Designing a minibinder for ribose-5-phosphate isomerase

The target is ribose-5-phosphate isomerase from a Verrucomicrobiota bacterium.

Target sequence: MPPLCSEWQRYENFAWHRSRAAAEAVARGECERGVVFGGSGNGEAMVANKVHGVRCALCWNEESARLSRQHNDANVLSIGERLIPEDLALSIVRIWLETGFDGGRHERRIAMVNAM

Starting binder sequence: MSAAERALRRVIRSGLRYKRALSAGDVEEMRRLEGLSRDPEFGIGFVPVEDPDDPDETVPVAISRSLMERIR

The predicted pose of the binder on its target:
């Protein structure tokens, strides 16, 4: 399956399991971050989190976005467009992309997640 | 705001609106946004759906390391 990266558009062979394709591009290091838009975003997060090396966060407010980065080093973001006003969704993405990982006490737990 | 940040912001907004149009069955808006689905200068875009009749399809945007470095 070809990777989903910033050069991907309209390629006929990227259709199936679109959340998985984005997650795999992140896991392979072809892309650093992925954002997936779904209805509620739950299915997208579940699928993305089946990909080894991906930490997908479903975020619904600014605090969840910030903490997904600071405490969990999330590398894929799932947004449920049906549940979130447009301006909030854009703020969530902005915060998520701008927020760093705090490291420290969180590193051990994230390493355990990645080893799974 | 840098040009890279503006391009990313535009693509993210367009991707969100595209998913909303898909969910609402607004095929005309989907087609309009497909024309805006990428920024070739920065190599970023959202991935349009292949089945516009499936309102549950995911709209992804994948962000390269080089683009992340330009917006940090």

Every structure and outcome here is a computer prediction, untested by experiment.

Problem 1. Binder I44, in the first strand, has no steady contact with the target. What does I44V do?

Solution. It is predicted to diminish binding sharply, so the starting design remains the running best. V44 makes no steady contact either. The interface offers no explanation, though the lost methyl group may matter to the binder's own packing.

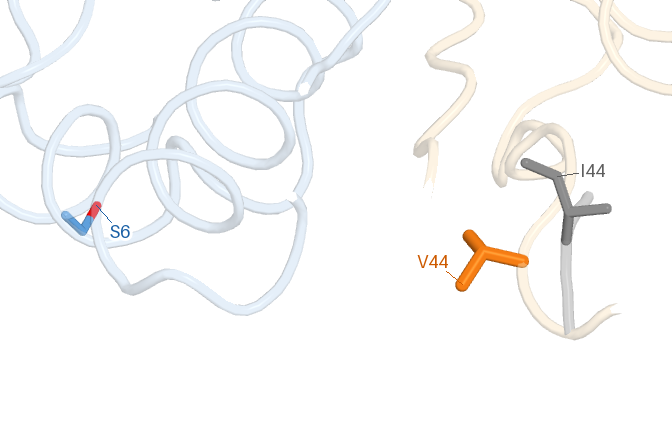
I44V is shown near target S6, with the old side chain gray, the new one orange and target residues blue. Only one of the repeated predictions is pictured each time, with dashes for its possible hydrogen bonds; the text follows the consensus of the predictions, so the two can differ.

Problem 2. Binder S37 is a loop residue without steady target contact. Binder I63, in the second strand, makes backbone hydrogen bonds with target E32 and R33 and rests against R33 and L97. What follows from S37Q with I63S?

Solution. The predicted effect is strongly negative, and both edits are dropped. The binder has no reliable placement. Serine could keep the backbone bonds but offers little hydrophobic surface to target L97, a plausible cause that cannot be separated from S37Q.

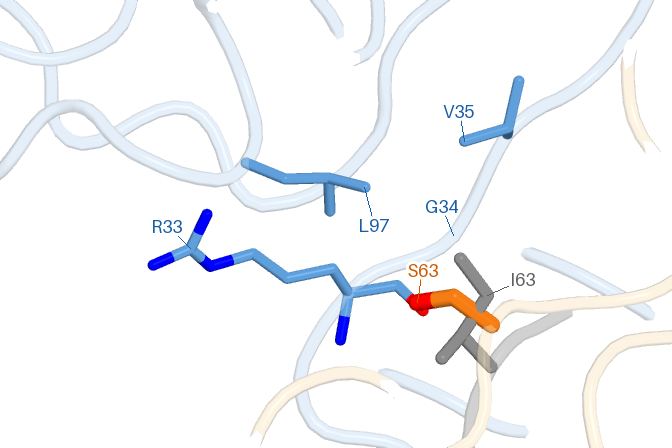
I63S is shown with target R33, G34, V35 and L97.

Problem 3. Binder A62, also in the second strand, touches target C5 and C31. How does A62Y fare?

Solution. This edit is predicted to boost binding and enters the running best. Y62 keeps both contacts and reaches target A22 and A25. Those small helix residues probably leave room for a ring to cover surface that alanine could not.

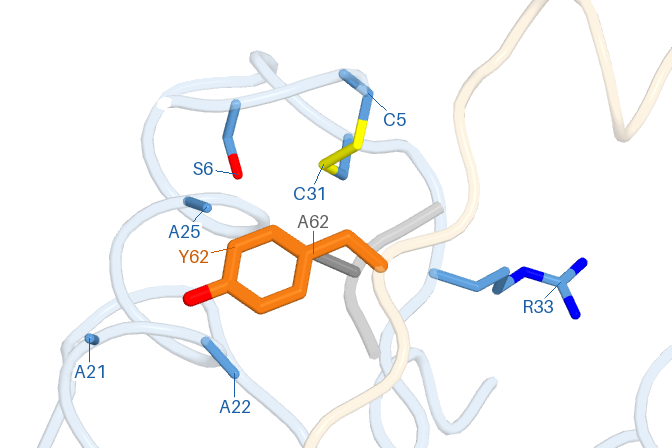
A62Y is shown with target C5, A22, A25, C31 and their neighbors.

Problem 4. Binder G35, in the second helix, has no steady target contact. What happens with G35A?

Solution. The predicted effect is large and negative, so glycine stays. A35 makes no steady contact, but binder V47 loses its packing with target W8, and binder R9 comes near the like-charged target R94. The added methyl may disturb the binder's shape.

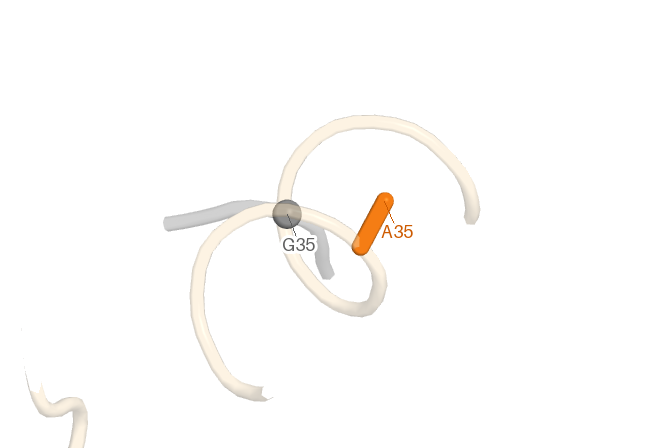
G35A is shown with no target residue close enough to draw.

Problem 5. Binder V49, in a loop, grazes target R18, while binder M68, in the third helix, lies against target E32, R33 and L97. What do V49Q and M68L do together?

Solution. They are predicted to diminish binding greatly and are discarded. Both new residues keep the old partners. Binder Y62 loses target C5 and binder V61 gains packing with target V35, but such small changes do not explain the drop.

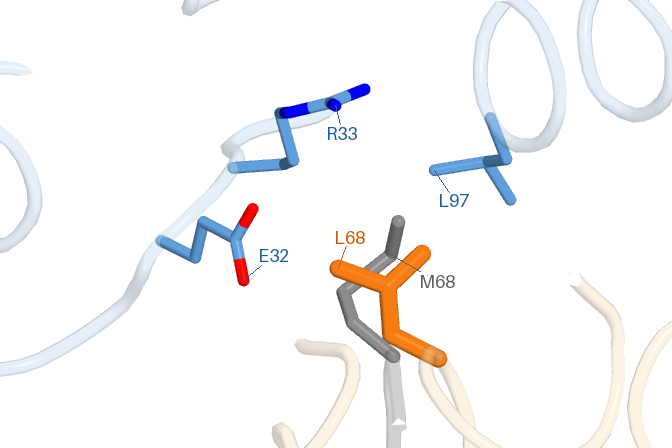
M68L is shown with target E32, R33 and L97.

Problem 6. In the binder's first helix, L16 sits against target F37, E81 and E86, and R17 forms a salt bridge with E86. What comes of L16M with R17Y?

Solution. The predicted effect is heavily negative, and neither is kept. No dependable bound arrangement emerges. Tyrosine cannot supply the positive charge for target E86, and flexible methionine may fit less snugly than leucine. Either could be responsible.

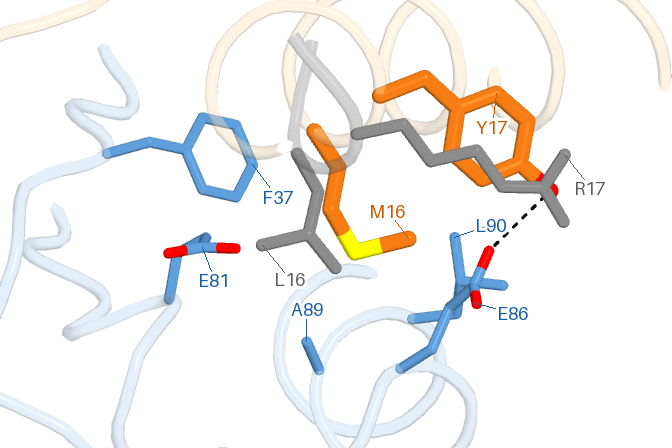
L16M and R17Y are shown with target F37, E81, E86, A89 and L90.

Problem 7. Binder R20, in the first helix, packs with target E81 and E86, forms a salt bridge with E81 and hydrogen bonds to the backbones of E81 and I84. Binder P60, in the second strand, brushes target R18, A22, V35 and V36. How do R20Y and P60I fare?

Solution. The pair is predicted to diminish binding severely and is set aside. The binder's position becomes uncertain. Removing a positive charge from an acidic patch could account for this, as could losing proline's backbone constraint.

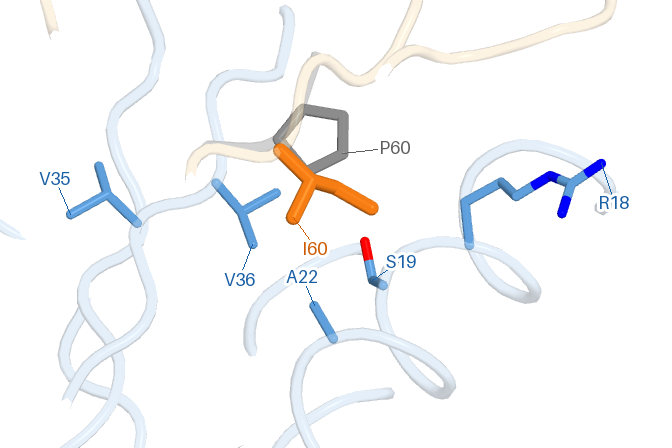
P60I is shown with target R18, S19, A22, V35 and V36.

Problem 8. Binder V47, in the first strand, touches target W8 and hydrogen bonds through its backbone to target R18, which binder V49 only grazes. What do V47E and V49P do?

Solution. The predicted effect is positive, and both join the running best. E47 gives up target W8 but keeps the backbone bond, and both new residues pack with target R18. A closer fit around that arginine probably helps, although the credit cannot be divided.

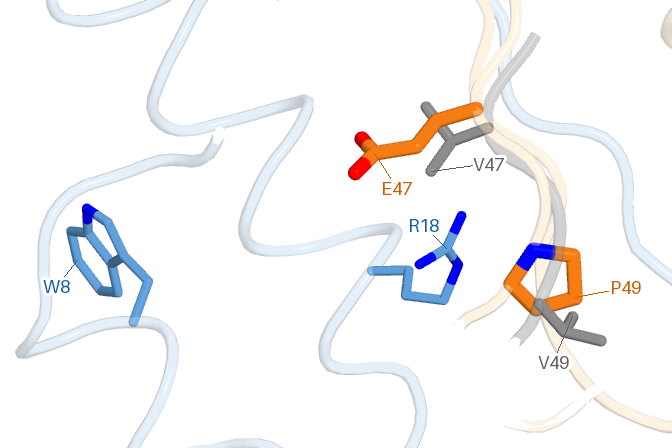
V47E and V49P are shown with target W8 and R18.

Problem 9. Binder R9, in the first helix, has no steady target contact, and binder P49 leans on target R18. What is the result of R9E with P49E?

Solution. Together they are predicted to boost binding and are carried forward. E9 packs with target L90 and forms a salt bridge with R94. E49 forms one with target R18, while binder E57 loses its own. Binder R13 also gains a bridge to target D87. Better charge matching is the likely reason, though neither edit is tested alone.

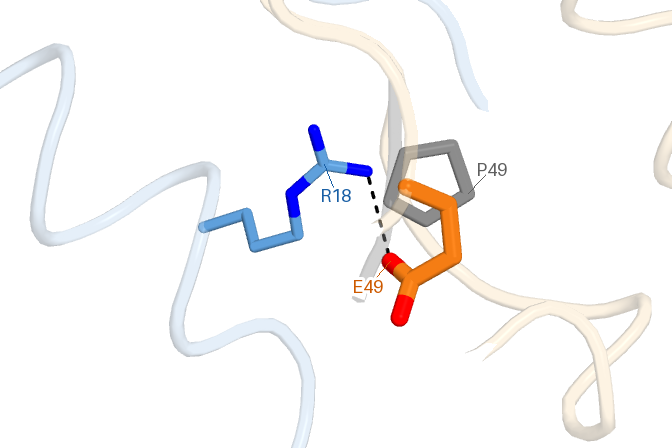
P49E is shown with target R18.

Problem 10. Binder G15, in the first helix, scarcely reaches target F37, and binder S66, in the third, has no steady target contact. What about G15A with S66A?

Solution. The predicted effect is neutral, so the running best stands. A15 packs with target F37, and A66 makes no steady contact. Binder E5 replaces E9 in pairing with target R94, and binder R13 loses its bridge to target D87. Gains and losses may cancel.

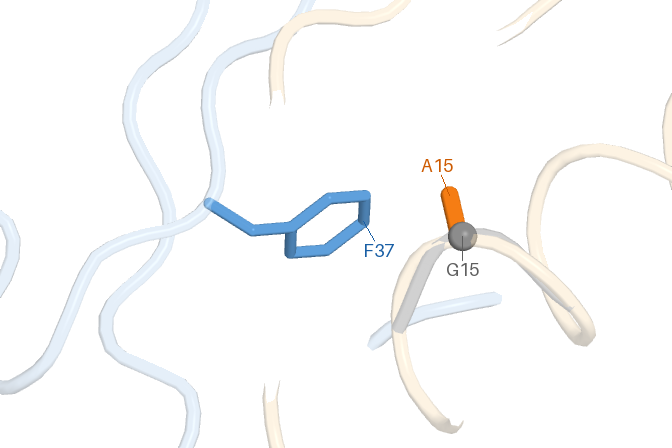
G15A is shown with target F37.

Problem 11. Binder I12, in the first helix, nestles against target L90 and V93. What does I12Y do?

Solution. It is predicted to diminish binding markedly, so isoleucine stays. Y12 keeps target L90 and hydrogen bonds to E86, but loses V93. Neighboring binder residues rearrange: K19 and R20 gain salt bridges, while R13 loses one. The long, polar-tipped ring probably suits this hydrophobic patch poorly, despite the added polar contacts.

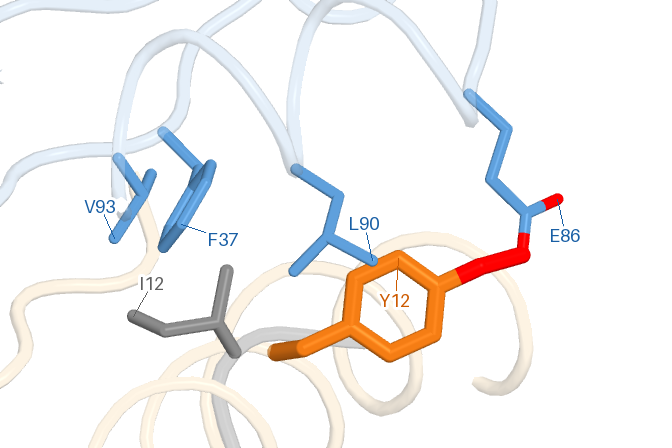
I12Y is shown with target F37, E86, L90 and V93.

Problem 12. Binder Y18, in the first helix, has no steady target contact. Binder R65, in the third, packs and forms a salt bridge with target E32. How do Y18R and R65K fare?

Solution. Their predicted effect is strongly negative, and both are dropped. The new arginine makes no steady contact, and K65 hardly reaches target E32. Binder E9 loses its bridge to target R94, and binder E47 and E57 replace E49 in pairing with target R18. Lysine's shorter reach or the loss of a ring supporting the fold could be to blame.

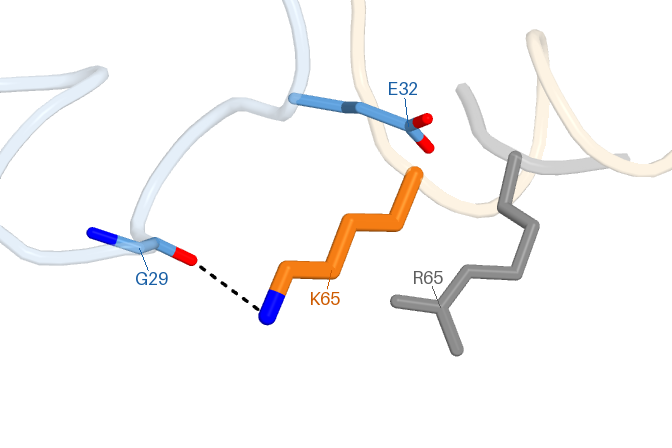
R65K is shown with target G29 and E32.

Problem 13. Binder E9 contacts target L90 and pairs with R94, while binder L16 lies against target F37, E81 and E86. What follows from E9I with L16Q?

Solution. The predicted effect is large and negative, leaving the running best unchanged. The binder cannot be placed with confidence. One edit removes a charge pair and the other puts a polar amide beside target F37. With round 6, this hints that leucine matters at binder position 16, though it never changes alone.

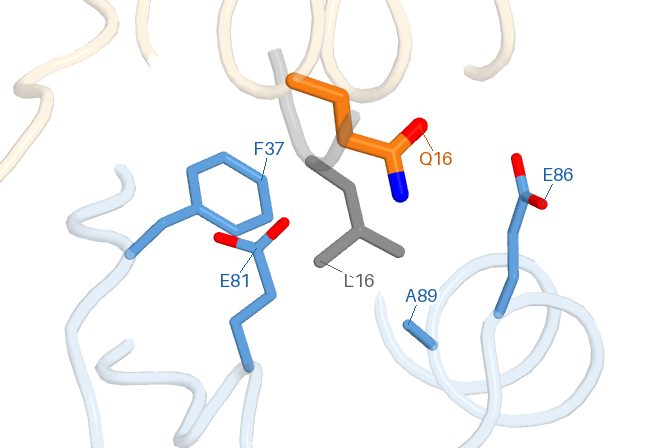
L16Q is shown with target F37, E81, E86 and A89.

Problem 14. Binder S23, in the first helix, hydrogen bonds to target E81, and binder E49 packs and forms a salt bridge with target R18. What do S23A and E49V do?

Solution. They are predicted to leave binding about the same and are not adopted. Both new residues only skim the old partners, but binder E57 regains its bridge to target R18. Neither lost bond appears essential, perhaps because neighbors serve the same target residues.

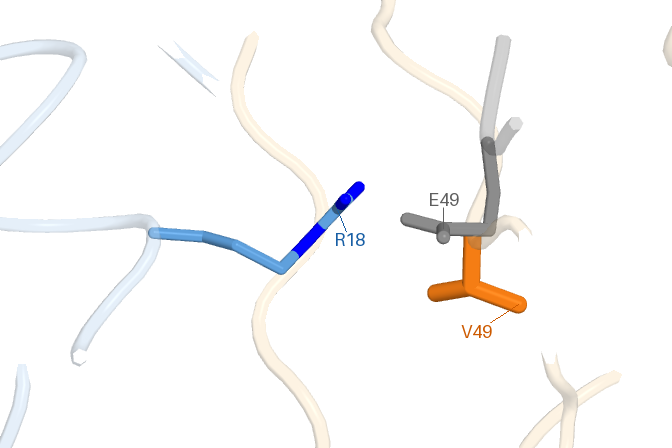
E49V is shown with target R18.

Problem 15. Binder R20 forms a salt bridge with target E81 and bonds to the backbones of E81 and I84. Binder Y62 covers target A22, A25 and C31. What comes of R20E with Y62W?

Solution. They are predicted to diminish binding steeply and are discarded. The binder shifts, E20 has no steady contact, and W62 lies against target C5, W8 and Q9 instead. Binder L16 and S23 lose target E81. Charge repulsion, an oversized ring or both may drive the move.

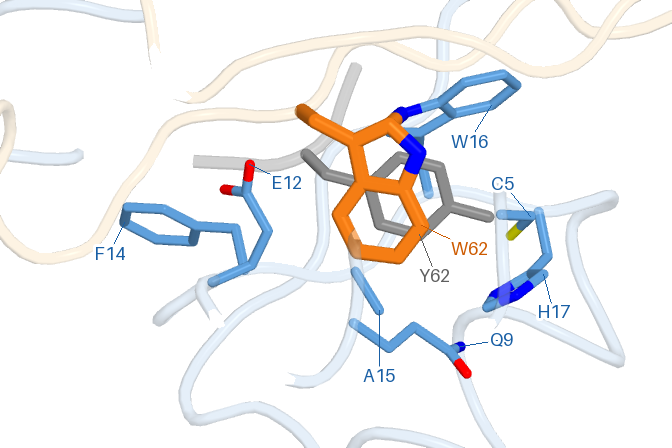
Y62W is shown with the old binder laid onto the new pose, near target residues including C5, Q9, E12 and W16.

Problem 16. Binder R20 still pairs with target E81 and bonds to the backbones of E81 and I84. What does R20K do alone?

Solution. The predicted effect is negligible, and arginine is retained. K20 keeps the contacts with target E81 but loses the bond to I84. Alongside the paired edits of rounds 7 and 15, this suggests that positive charge matters more here than arginine's exact shape.

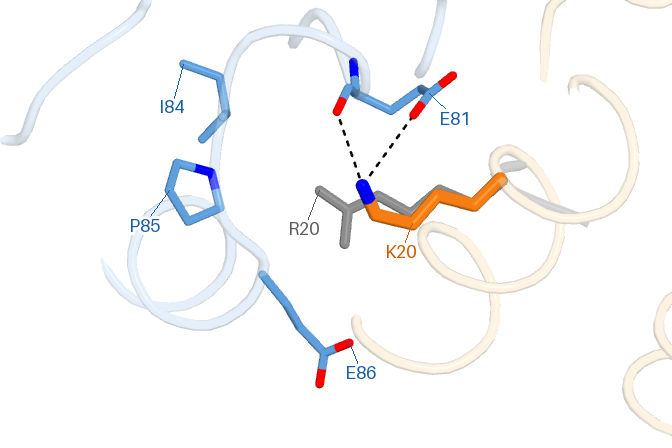
R20K is shown with target E81, I84, P85 and E86.

Problem 17. Binder T58, in a loop, packs with target S19, V36 and E44 and hydrogen bonds to R18 and E44. Binder V61, in the second strand, pairs with the backbone of target V35 and touches V35 and F37. How do T58D and V61E fare?

Solution. The predicted effect is severely negative, and neither is kept. No trustworthy pose is found. Aspartate may be repelled by target E44, and glutamate would bring charge onto a hydrophobic surface. Their shares are unknown.

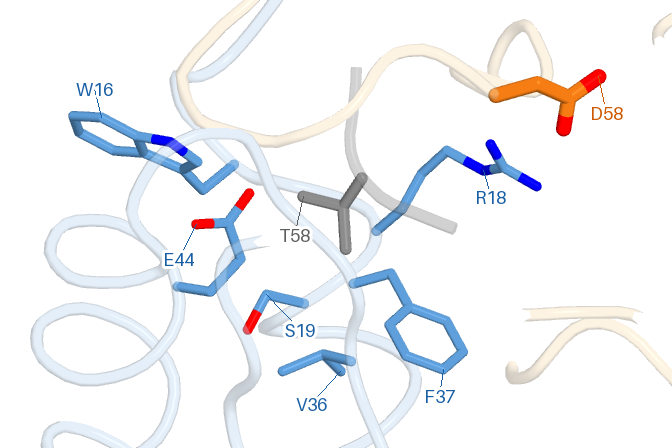
T58D is shown with the variant laid onto the earlier design's pose, near target residues including R18, S19, V36 and E44.

Problem 18. Binder P60 rests on target R18, and binder R65 forms a salt bridge with target E32. What happens with P60I and R65Q?

Solution. The pair is predicted to diminish binding greatly and is dropped. I60 adds packing with target A22 and V36, but binder E47 and P48 lose their backbone bonds to target R18. Q65 barely reaches target E32, and binder E9 loses its bridge to target R94. Isoleucine may crowd the region around target R18, though the missing charge at binder position 65 could also contribute.

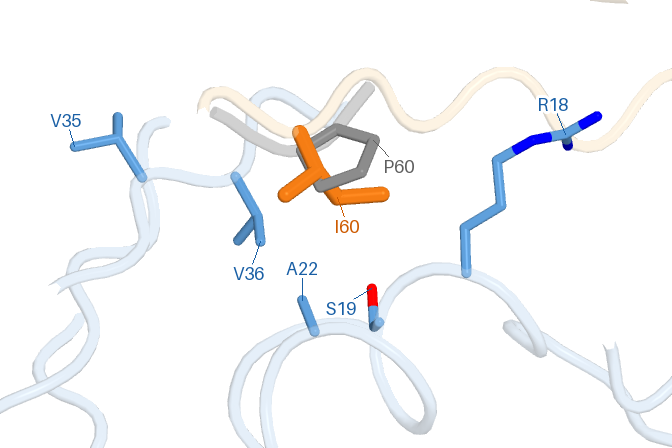
P60I is shown with target R18, S19, A22, V35 and V36.

The overall best design comes from round 9. It carries R9E, V47E, V49E and A62Y, has a confidently modelled interface and is predicted to bind far better than the start.

Final binder sequence: MSAAERALERVIRSGLRYKRALSAGDVEEMRRLEGLSRDPEFGIGFEPEEDPDDPDETVPVYISRSLMERIR

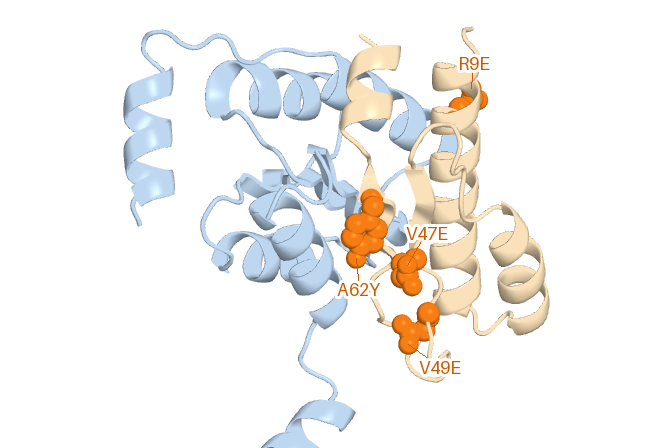
The final complex is shown with the target pale blue, the binder pale orange and the side chains that differ from the start as orange spheres.

The predictions favor a binder that pairs a strand with target residues E32 to F37 and lays a helix alongside. On the binder's strand, they favor hydrophobic V61 and I63 against target V35, F37 and L97, and Y62 over target A22, A25 and C31. On its helix, they favor aliphatic I12 against target L90 and V93, and L16 against target F37.

Around this core, the favored designs match the target's charges. Binder R13, R17 and arginine or lysine at 20 face target E81, E86 and D87, binder R65 meets target E32, and binder E9 meets target R94. Target R18 takes backbone bonds from binder E47, P48 and T58, plus an acidic partner that can sit at binder position 49 or 57.

The predictions argue against tyrosine at binder position 12 and against assuming that residues without target contact, such as G35 and I44, are free to change. Less certainly, since the evidence comes from paired edits, they discourage acids at binder positions 20 and 58, polar side chains at 16, 61 and 63, tryptophan at 62, and replacing P60 or R65.